Mutating a minibinder against a DUF4178 domain-containing protein

The target was a DUF4178 domain-containing protein from Bacteroidota.

Target sequence: MGKKIKTEIIPLRGLTTIQFGDTTEQVEFLLGPPEETEVIDPIEEGGFPTLVYYYWDECITFFFNQSAEKPFLIAMETDDLKATLLDERIFKMKPDEIVSLMASQKLFDYEKETEDWGEVRYTWEEWNIDFYFDKNKLSVVNWSAILDAEGKVFIPDEPIRW

Starting binder sequence: MSKEERLRRHLYRMVDQQIKLEAQARGGDGDAREYYNRLRSNGQVDEIVERLMERWEDGDSDRFLERLLSRKRR

Predicted complex (target, then binder):
């Protein structure tokens, strides 16, 4: 079964065809019903529940803030080997190549942490993007929207870094 | 790596993401990092993951894990 969309990562905005702030209905219009769903309860009082949509063939997971009248897209995660960032096939890259790619966009500040479960995470806060490496092999990329104080998606009129 | 450990890996990432998003929403003015670090250091993340693990044991976790793991093509 072929993929219905290309995983062309656009930090802070989503994908070429699906953007942060989109509703579950908008995502389902393009991809059909999710193959599996889950709800993550709020972490603390005052948080928000998150509705999770899994699409196995597309290798993409969508995260929706469920506090509003209609759930809206706030984060994505992919392990699609064909995923691109800045037209580069990032799943072919080692950590130092990812660091160089981000540095080419003048993103010099990043955090590197070895997680208790053994993956090494590289985080660029400016783009709200995490790269998880397992033994120097990129395993998962996660990126999210900018949220305001009410937890709503803020979409800039112009790309901040384009 | 065992299926249980792969599920834990997935759940830790999801909880970390939720914490970051909630921290950003709570007070985007620089307290987000302190909030995140507090929940990691005081063991609350571990407790949440364990509760999620228990919830998954009541469902079709083996099928979910097989699908989750099969899409990771390295």

All structures and outcomes here came from computed predictions, and none was measured.

The first mutant combined H10R, K20R and A25L. In the starting binder, which served as the reference, His10 hydrogen-bonded to target Tyr54, Lys20 formed a salt bridge with target Asp130, and Ala25 grazed target Phe48. Carrying these mutations, the binder was predicted to bind like the reference, and they were set aside. Arg10 had no lasting partner, Arg20 kept the bridge, and Leu25 rested on Phe48. The changes may have been individually minor or have cancelled out.

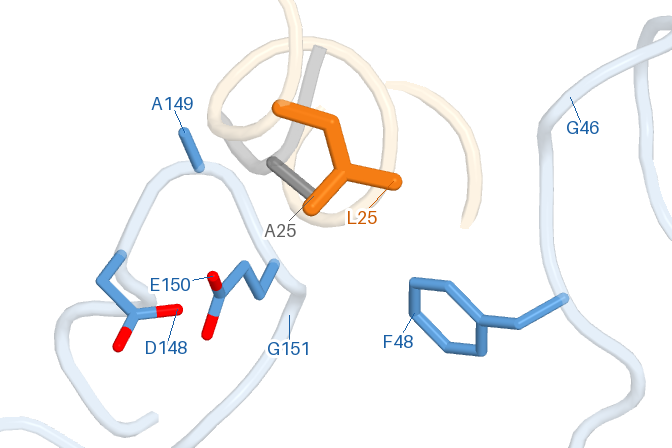
A25L, with the old side chain gray, the new one orange, and target residues including Phe48 and Asp148 blue. The close-ups each come from a single predicted structure, whose polar contacts are dashed; a bond that most other predictions lack is treated as absent in the text.

R74N changed the binder's terminal arginine, which had no stable contact with the target. Modelled binding was on par with the reference. Asn74 only brushed target Leu81, suggesting that this position contributed little.

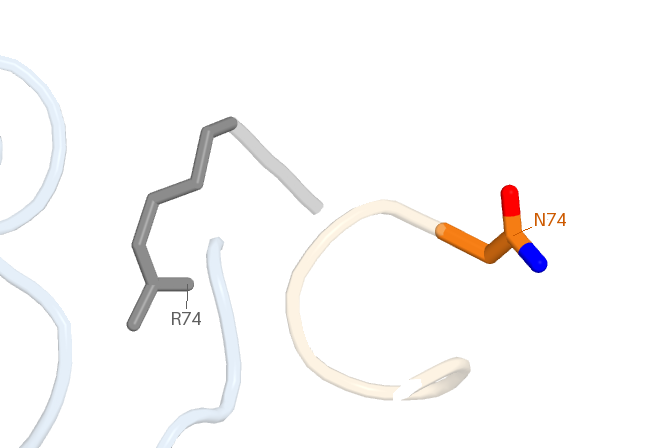
R74N, with the old binder overlaid on the new pose and no target residue near enough to draw.

Y36H, R67K and K72L came together. Binder Tyr36 had no steady partner, Arg67 paired with target Glu35 and lay against target Trp56, and Lys72 touched target Asp79. The prediction for this set was affinity-neutral. Lys67 preserved the arginine's contacts, as another long, positive side chain might, while His36 and Leu72 stayed unengaged.

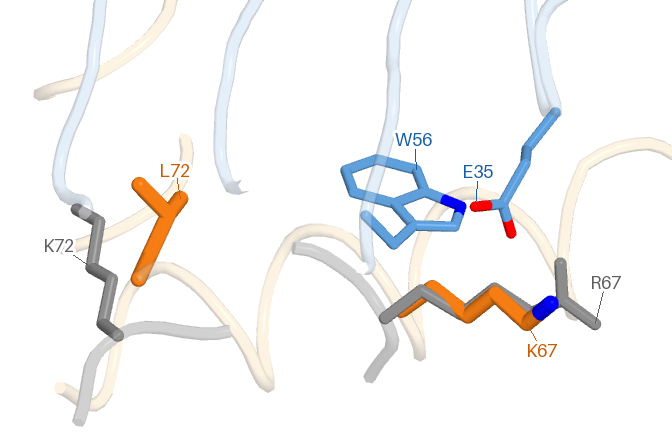
K72L and R67K with target Glu35 and Trp56, the old binder overlaid on the new pose.

The next mutant carried Q17A, I19L and D31N. In the binder's first helix, Gln17 lay on target Phe63 and hydrogen-bonded to target Asn142, while Ile19 met target Ile43. Binder Asp31 had no regular contact. With these mutations, the binder was predicted to bind worse than the reference. Ala17 and Leu19 still reached their hydrophobic partners, but the bond to Asn142 disappeared. Reduced bulk at position 17 was a plausible cause, although the mutations were not separated.

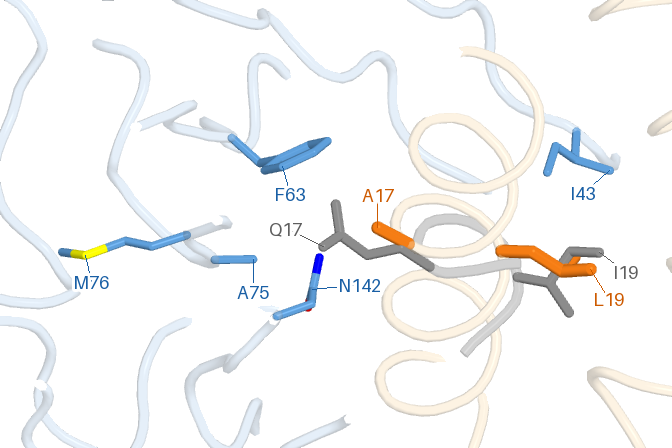
Q17A and I19L near target Ile43, Phe63 and Asn142.

D16N, F64H and K72S followed. Binder Asp16 touched target Trp117 near the like charge of target Glu115, binder Phe64 lay against target Glu36, Tyr54 and Trp56, and binder Lys72 met target Asp79. Computed binding was stronger, and this mutant became the reference. His64 hydrogen-bonded to Glu36, Ser72 stayed against Asp79, and Asn16 removed the close pairing of negative charges. Better polar matching to an acidic surface may have helped, but no single mutation could be credited.

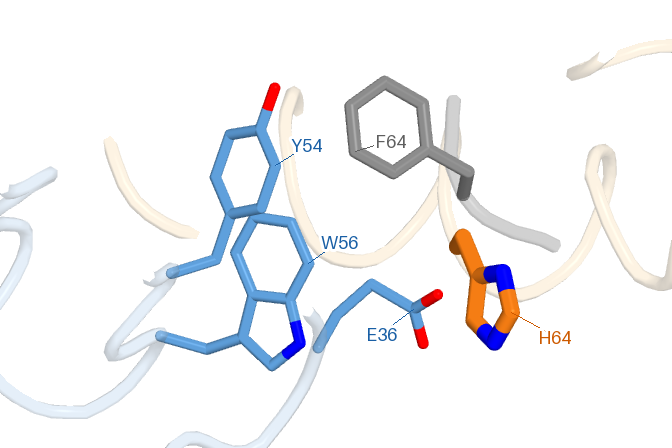
F64H beside target Glu36, Tyr54 and Trp56.

Y35T replaced a tyrosine in the binder's second helix that leaned on target Glu44 and hydrogen-bonded to it. The mutation was predicted to enhance affinity and joined the reference. Thr35 still touched Glu44, without the hydrogen bond. Elsewhere, binder Arg13 gained a salt bridge to target Glu77 and binder Leu21 exchanged target Leu147 for Ala75, while binder Arg9 lost its bridge to target Glu119. The local contacts did not explain the gain; perhaps the smaller side chain let the binder settle differently.

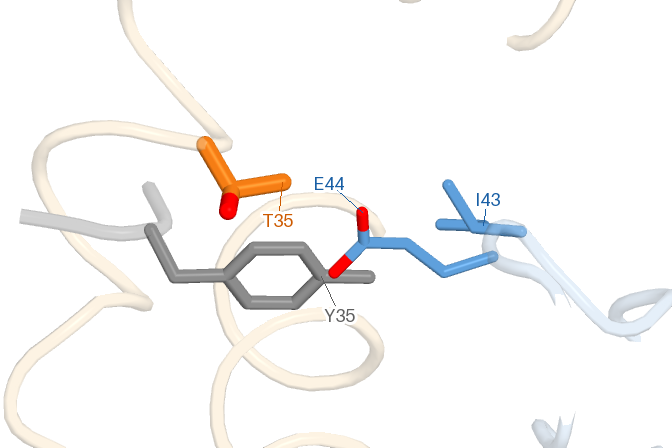
Y35T beside target Ile43 and Glu44.

L21I, E22L and S72Y were tried together. Binder Leu21 sat on target Ile74 and Ala75, and the backbone of binder Ser72 bonded to target Asp79. Binder Glu22 fitted against the target loop from Pro42 to Phe48, hydrogen-bonding to the backbone of Ile43 and Glu44. This binder was expected to bind worse than the reference. Ile21 kept only Ile74, Leu22 kept only Gly47 of the loop, and Tyr72 scarcely reached the target. A leucine side chain cannot accept hydrogen bonds, making E22L a likely contributor.

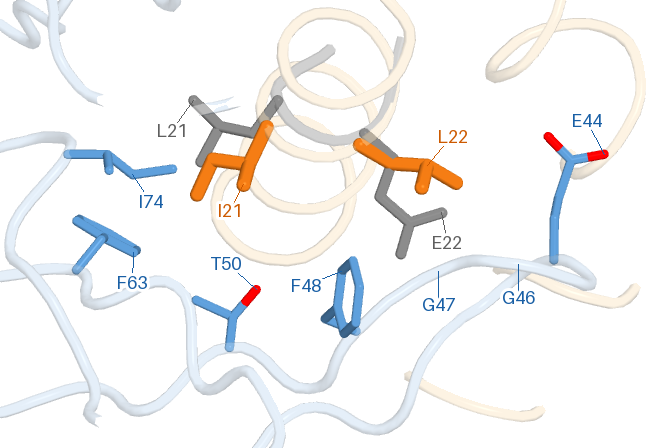
E22L and L21I near target Glu44, Gly47, Phe48 and Ile74.

Q17L, K20A and R73K altered the binder's glutamine at target Phe63 and Asn142, its lysine near target Asp130 and Arg121, and an unengaged tail arginine. Predicted binding matched that of the reference. Leu17 retained Phe63 without the hydrogen bond, and Ala20 lost both the attraction to Asp130 and the repulsion from Arg121. Set beside the earlier Q17A mutant, this suggested that bulk at position 17 mattered more than hydrogen bonding.

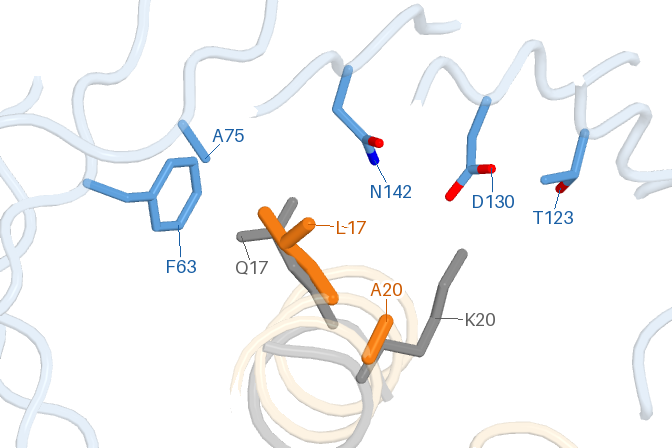
Q17L and K20A near target Phe63, Asp130 and Asn142.

A25V enlarged a binder alanine that now rested on target Phe48. The change was computed to be affinity-neutral. Val25 also reached target Leu147 and Gly151, but binder Leu21 and Arg55 lost contacts, possibly offsetting the extra packing.

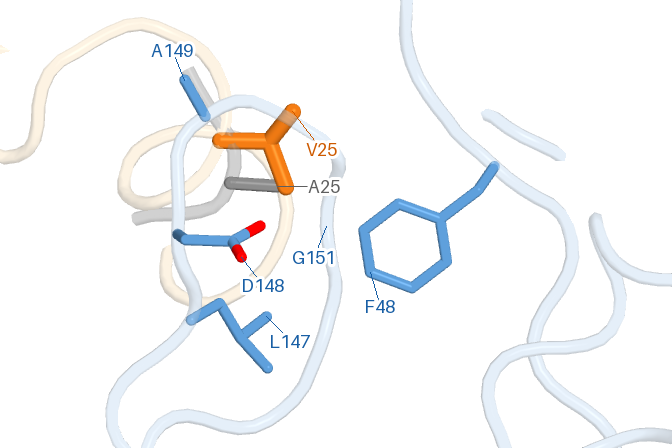
A25V among target Phe48, Leu147 and Gly151.

R67N removed a binder arginine that lay on target Trp56 and formed salt bridges with target Glu35 and Asp57. Carrying it, the binder was predicted to bind about as well as the reference. Asn67 kept only Trp56. The bridges apparently added little, as is common when water competes for charged groups.

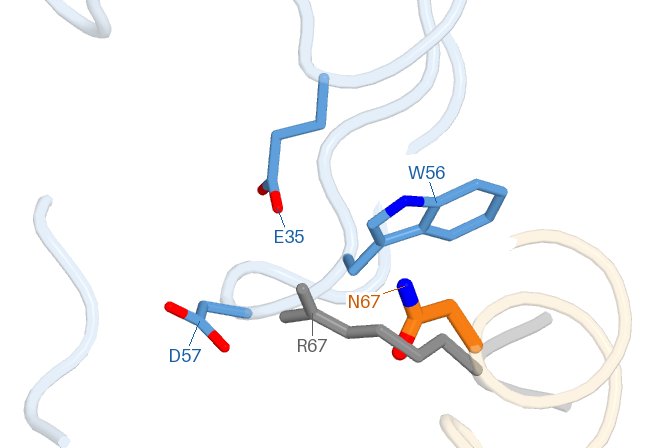
R67N beside target Glu35, Trp56 and Asp57.

Another mutant combined R9G, L68V and R73F. Binder Arg9 lay along target Trp117 and Glu119, bonded to the Trp117 backbone, and paired with target Asp134. Binder Leu68 touched target Trp56, while binder Arg73 was free. Modelled binding was weaker than that of the reference. Gly9 lost nearly all contact, Val68 kept Trp56, and Phe73 grazed Asp134. Losing the arginine seemed the likeliest cause, perhaps compounded by glycine's poor helix propensity.

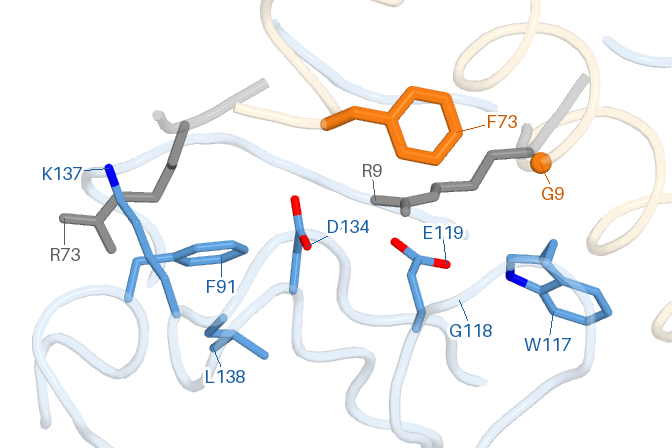
R9G and R73F near target Trp117, Glu119 and Asp134.

N16D, L68I and R74M changed the binder's asparagine on target Trp117, its leucine on target Trp56, and its free terminal arginine. The predicted effect on affinity was neutral. Asp16 and Ile68 kept their tryptophan partners, and Asp16 again approached target Glu115. Tolerance of this reversal suggested that D16N had not been the main source of the earlier gain.

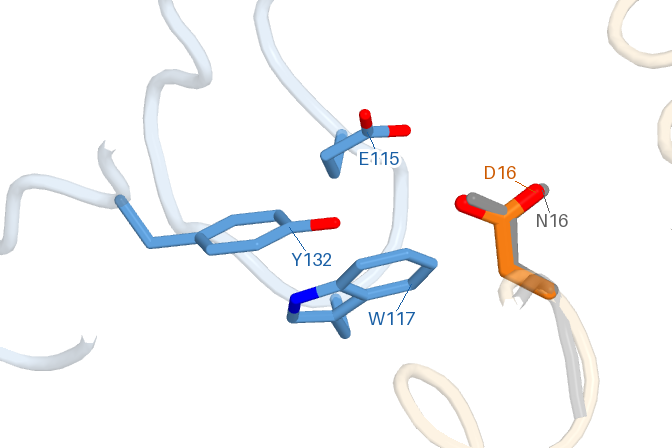
N16D beside target Glu115, Trp117 and Tyr132.

Y12H, R13K and R73Q came next. Binder Tyr12 rested on target Trp117, and binder Arg13 lay against target Trp117, Tyr132 and Val140 while bridging to Glu77 and Glu119. Binder Arg73 had no partner. With these mutations, the binder was predicted to bind less well than the reference. His12 and Lys13 kept the packing partners, but Lys13 lost Glu77. Arginine's broad charged group may have spanned the acids better, although the smaller ring at position 12 could also have mattered.

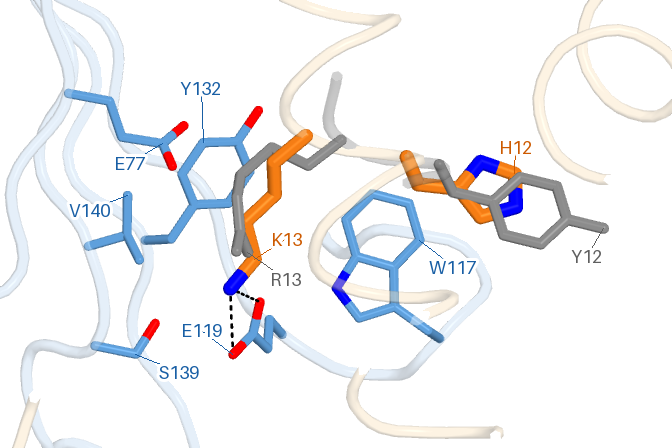
R13K and Y12H near target Glu77, Trp117, Glu119 and Tyr132.

R55K replaced an arginine in the binder's third helix that lay against target Glu38 in a salt bridge. Computed binding was level with the reference. Lys55 left Glu38 and merely skimmed target Val39, while binder Trp56 came into contact with Glu38. This bridge, too, appeared dispensable.

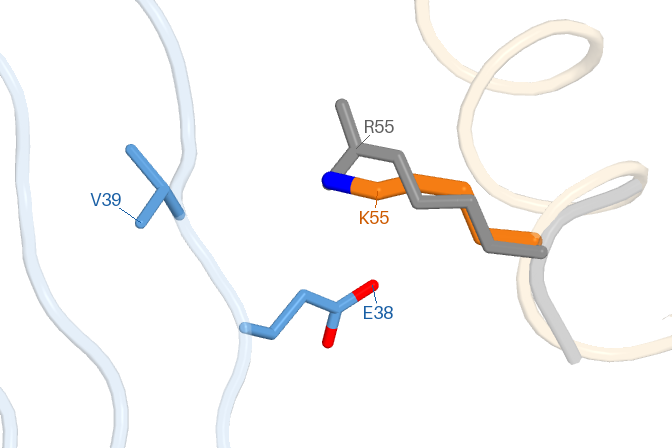
R55K beside target Glu38 and Val39.

A25S added a hydroxyl to the binder alanine on target Phe48. It was predicted to leave affinity about the same. Ser25 kept that contact, consistent with a position that accepted both polar and hydrophobic side chains.

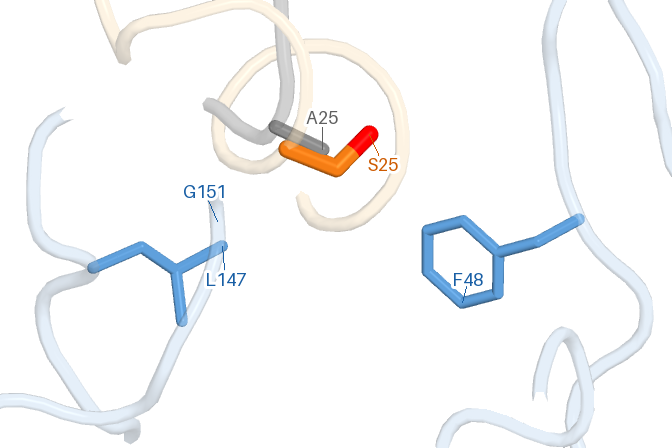
A25S near target Phe48, Leu147 and Gly151.

D29L changed a binder loop aspartate with no persistent target contact. Carrying it, the binder was expected to bind like the reference. Leu29 only brushed target Glu125, probably burying too little surface to help.

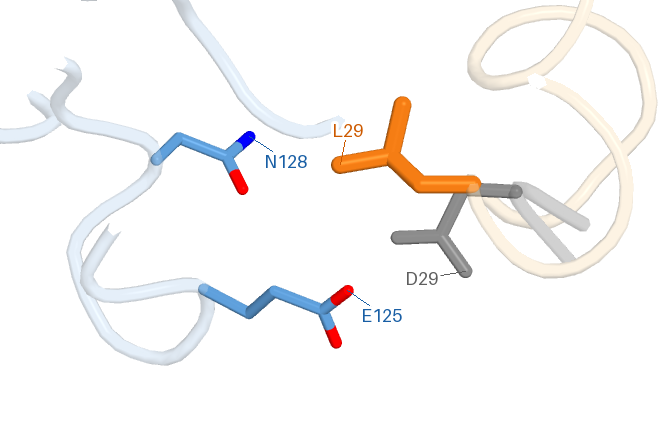
D29L near target Glu125 and Asn128.

L68D put an acid in place of the binder leucine on target Trp56. Modelled binding was comparable to that of the reference. Asp68 lost Trp56 and sat near the like charge of target Asp79. These unfavorable-looking contacts did not explain the result, which suggested that position 68 contributed little.

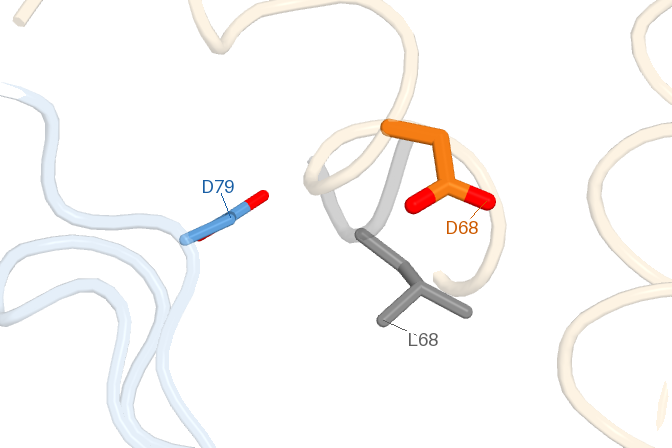
L68D near target Asp79, with the old binder overlaid on the new pose.

R9M, Y12G and R67P altered the binder's arginine at target Trp117, Glu119 and Asp134, its tyrosine on Trp117, and its arginine at target Glu35, Trp56 and Asp57. The set was predicted to reduce affinity. Met9 retained packing without the polar bonds, Gly12 hardly reached Trp117, and Pro67 kept only Trp56. A looser hold around Trp117 was a reasonable explanation, though glycine and proline could also have destabilized their helices.

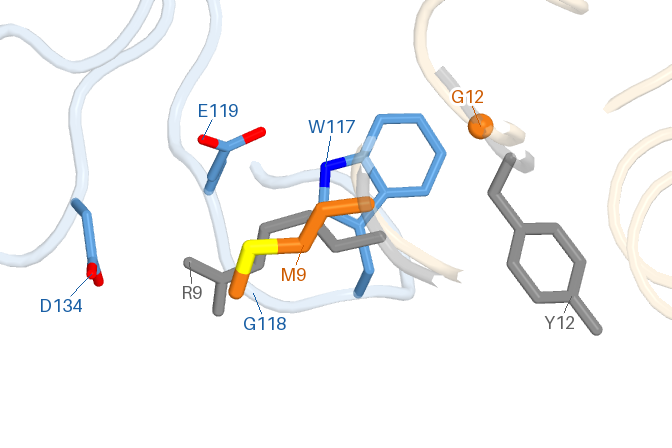
R9M and Y12G near target Trp117, Glu119 and Asp134.

R9Y, E22D and L68V revisited the binder's arginine at target Trp117 and Asp134, its glutamate on the target loop around Ile43, and its leucine on target Trp56. Predicted binding was weaker than that of the reference. Tyr9 packed but lost the arginine's polar bonds, Asp22 kept its backbone bonds but no longer packed against target Ile43 or Phe48, and Val68 stayed on Trp56. Given the tolerance at position 68, either of the other mutations was a likelier cause.

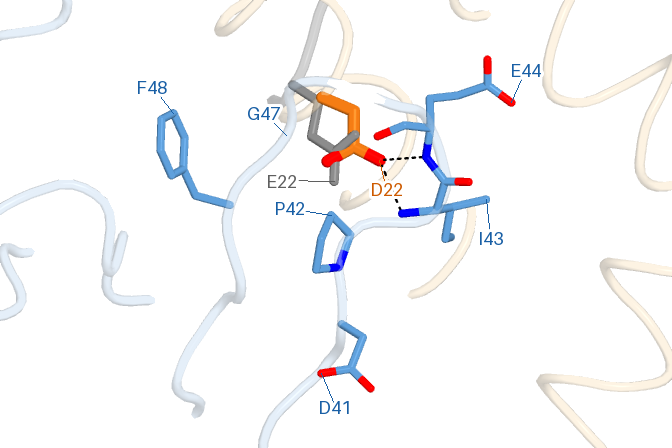
E22D beside target Pro42, Ile43, Glu44 and Phe48.

The best design overall carried D16N, Y35T, F64H and K72S, and was predicted to bind far better than the starting binder, with a confidently modelled interface.

Final binder sequence: MSKEERLRRHLYRMVNQQIKLEAQARGGDGDARETYNRLRSNGQVDEIVERLMERWEDGDSDRHLERLLSRSRR

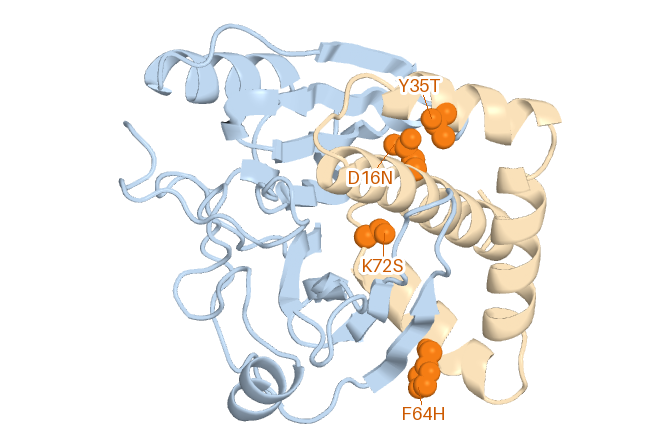
The final complex, with the target pale blue, the binder pale orange, and side chains that differ from the start as orange spheres.

The predictions favored a binder whose first helix carried the interface. Arginines at binder positions 9 and 13 combined packing on target Trp117 with salt bridges to nearby acids, and binder Tyr12 lay on the same ring. Every mutant that replaced one of these fared worse, though always alongside other mutations. Position 17 appeared to need the bulk of glutamine or leucine over target Phe63, while binder Leu21 suited target Ile74 and Ala75, and binder Glu22 suited the target loop around Ile43. Binder Met14 and Gln18 were also well engaged but were never varied.

Outside that helix, the predictions favored threonine over tyrosine at binder position 35 and, less certainly, histidine at 64 facing target Glu36. Binder positions 25, 29, 55, 67, 68 and 74 each tolerated a single substitution without gain, so peripheral salt bridges and added hydrophobic surface seemed to offer little. The changes to avoid, as far as the combined mutants showed, were removing the arginines around target Trp117, shrinking the side chains that covered Trp117 and Phe63, and making binder Glu22 shorter or nonpolar.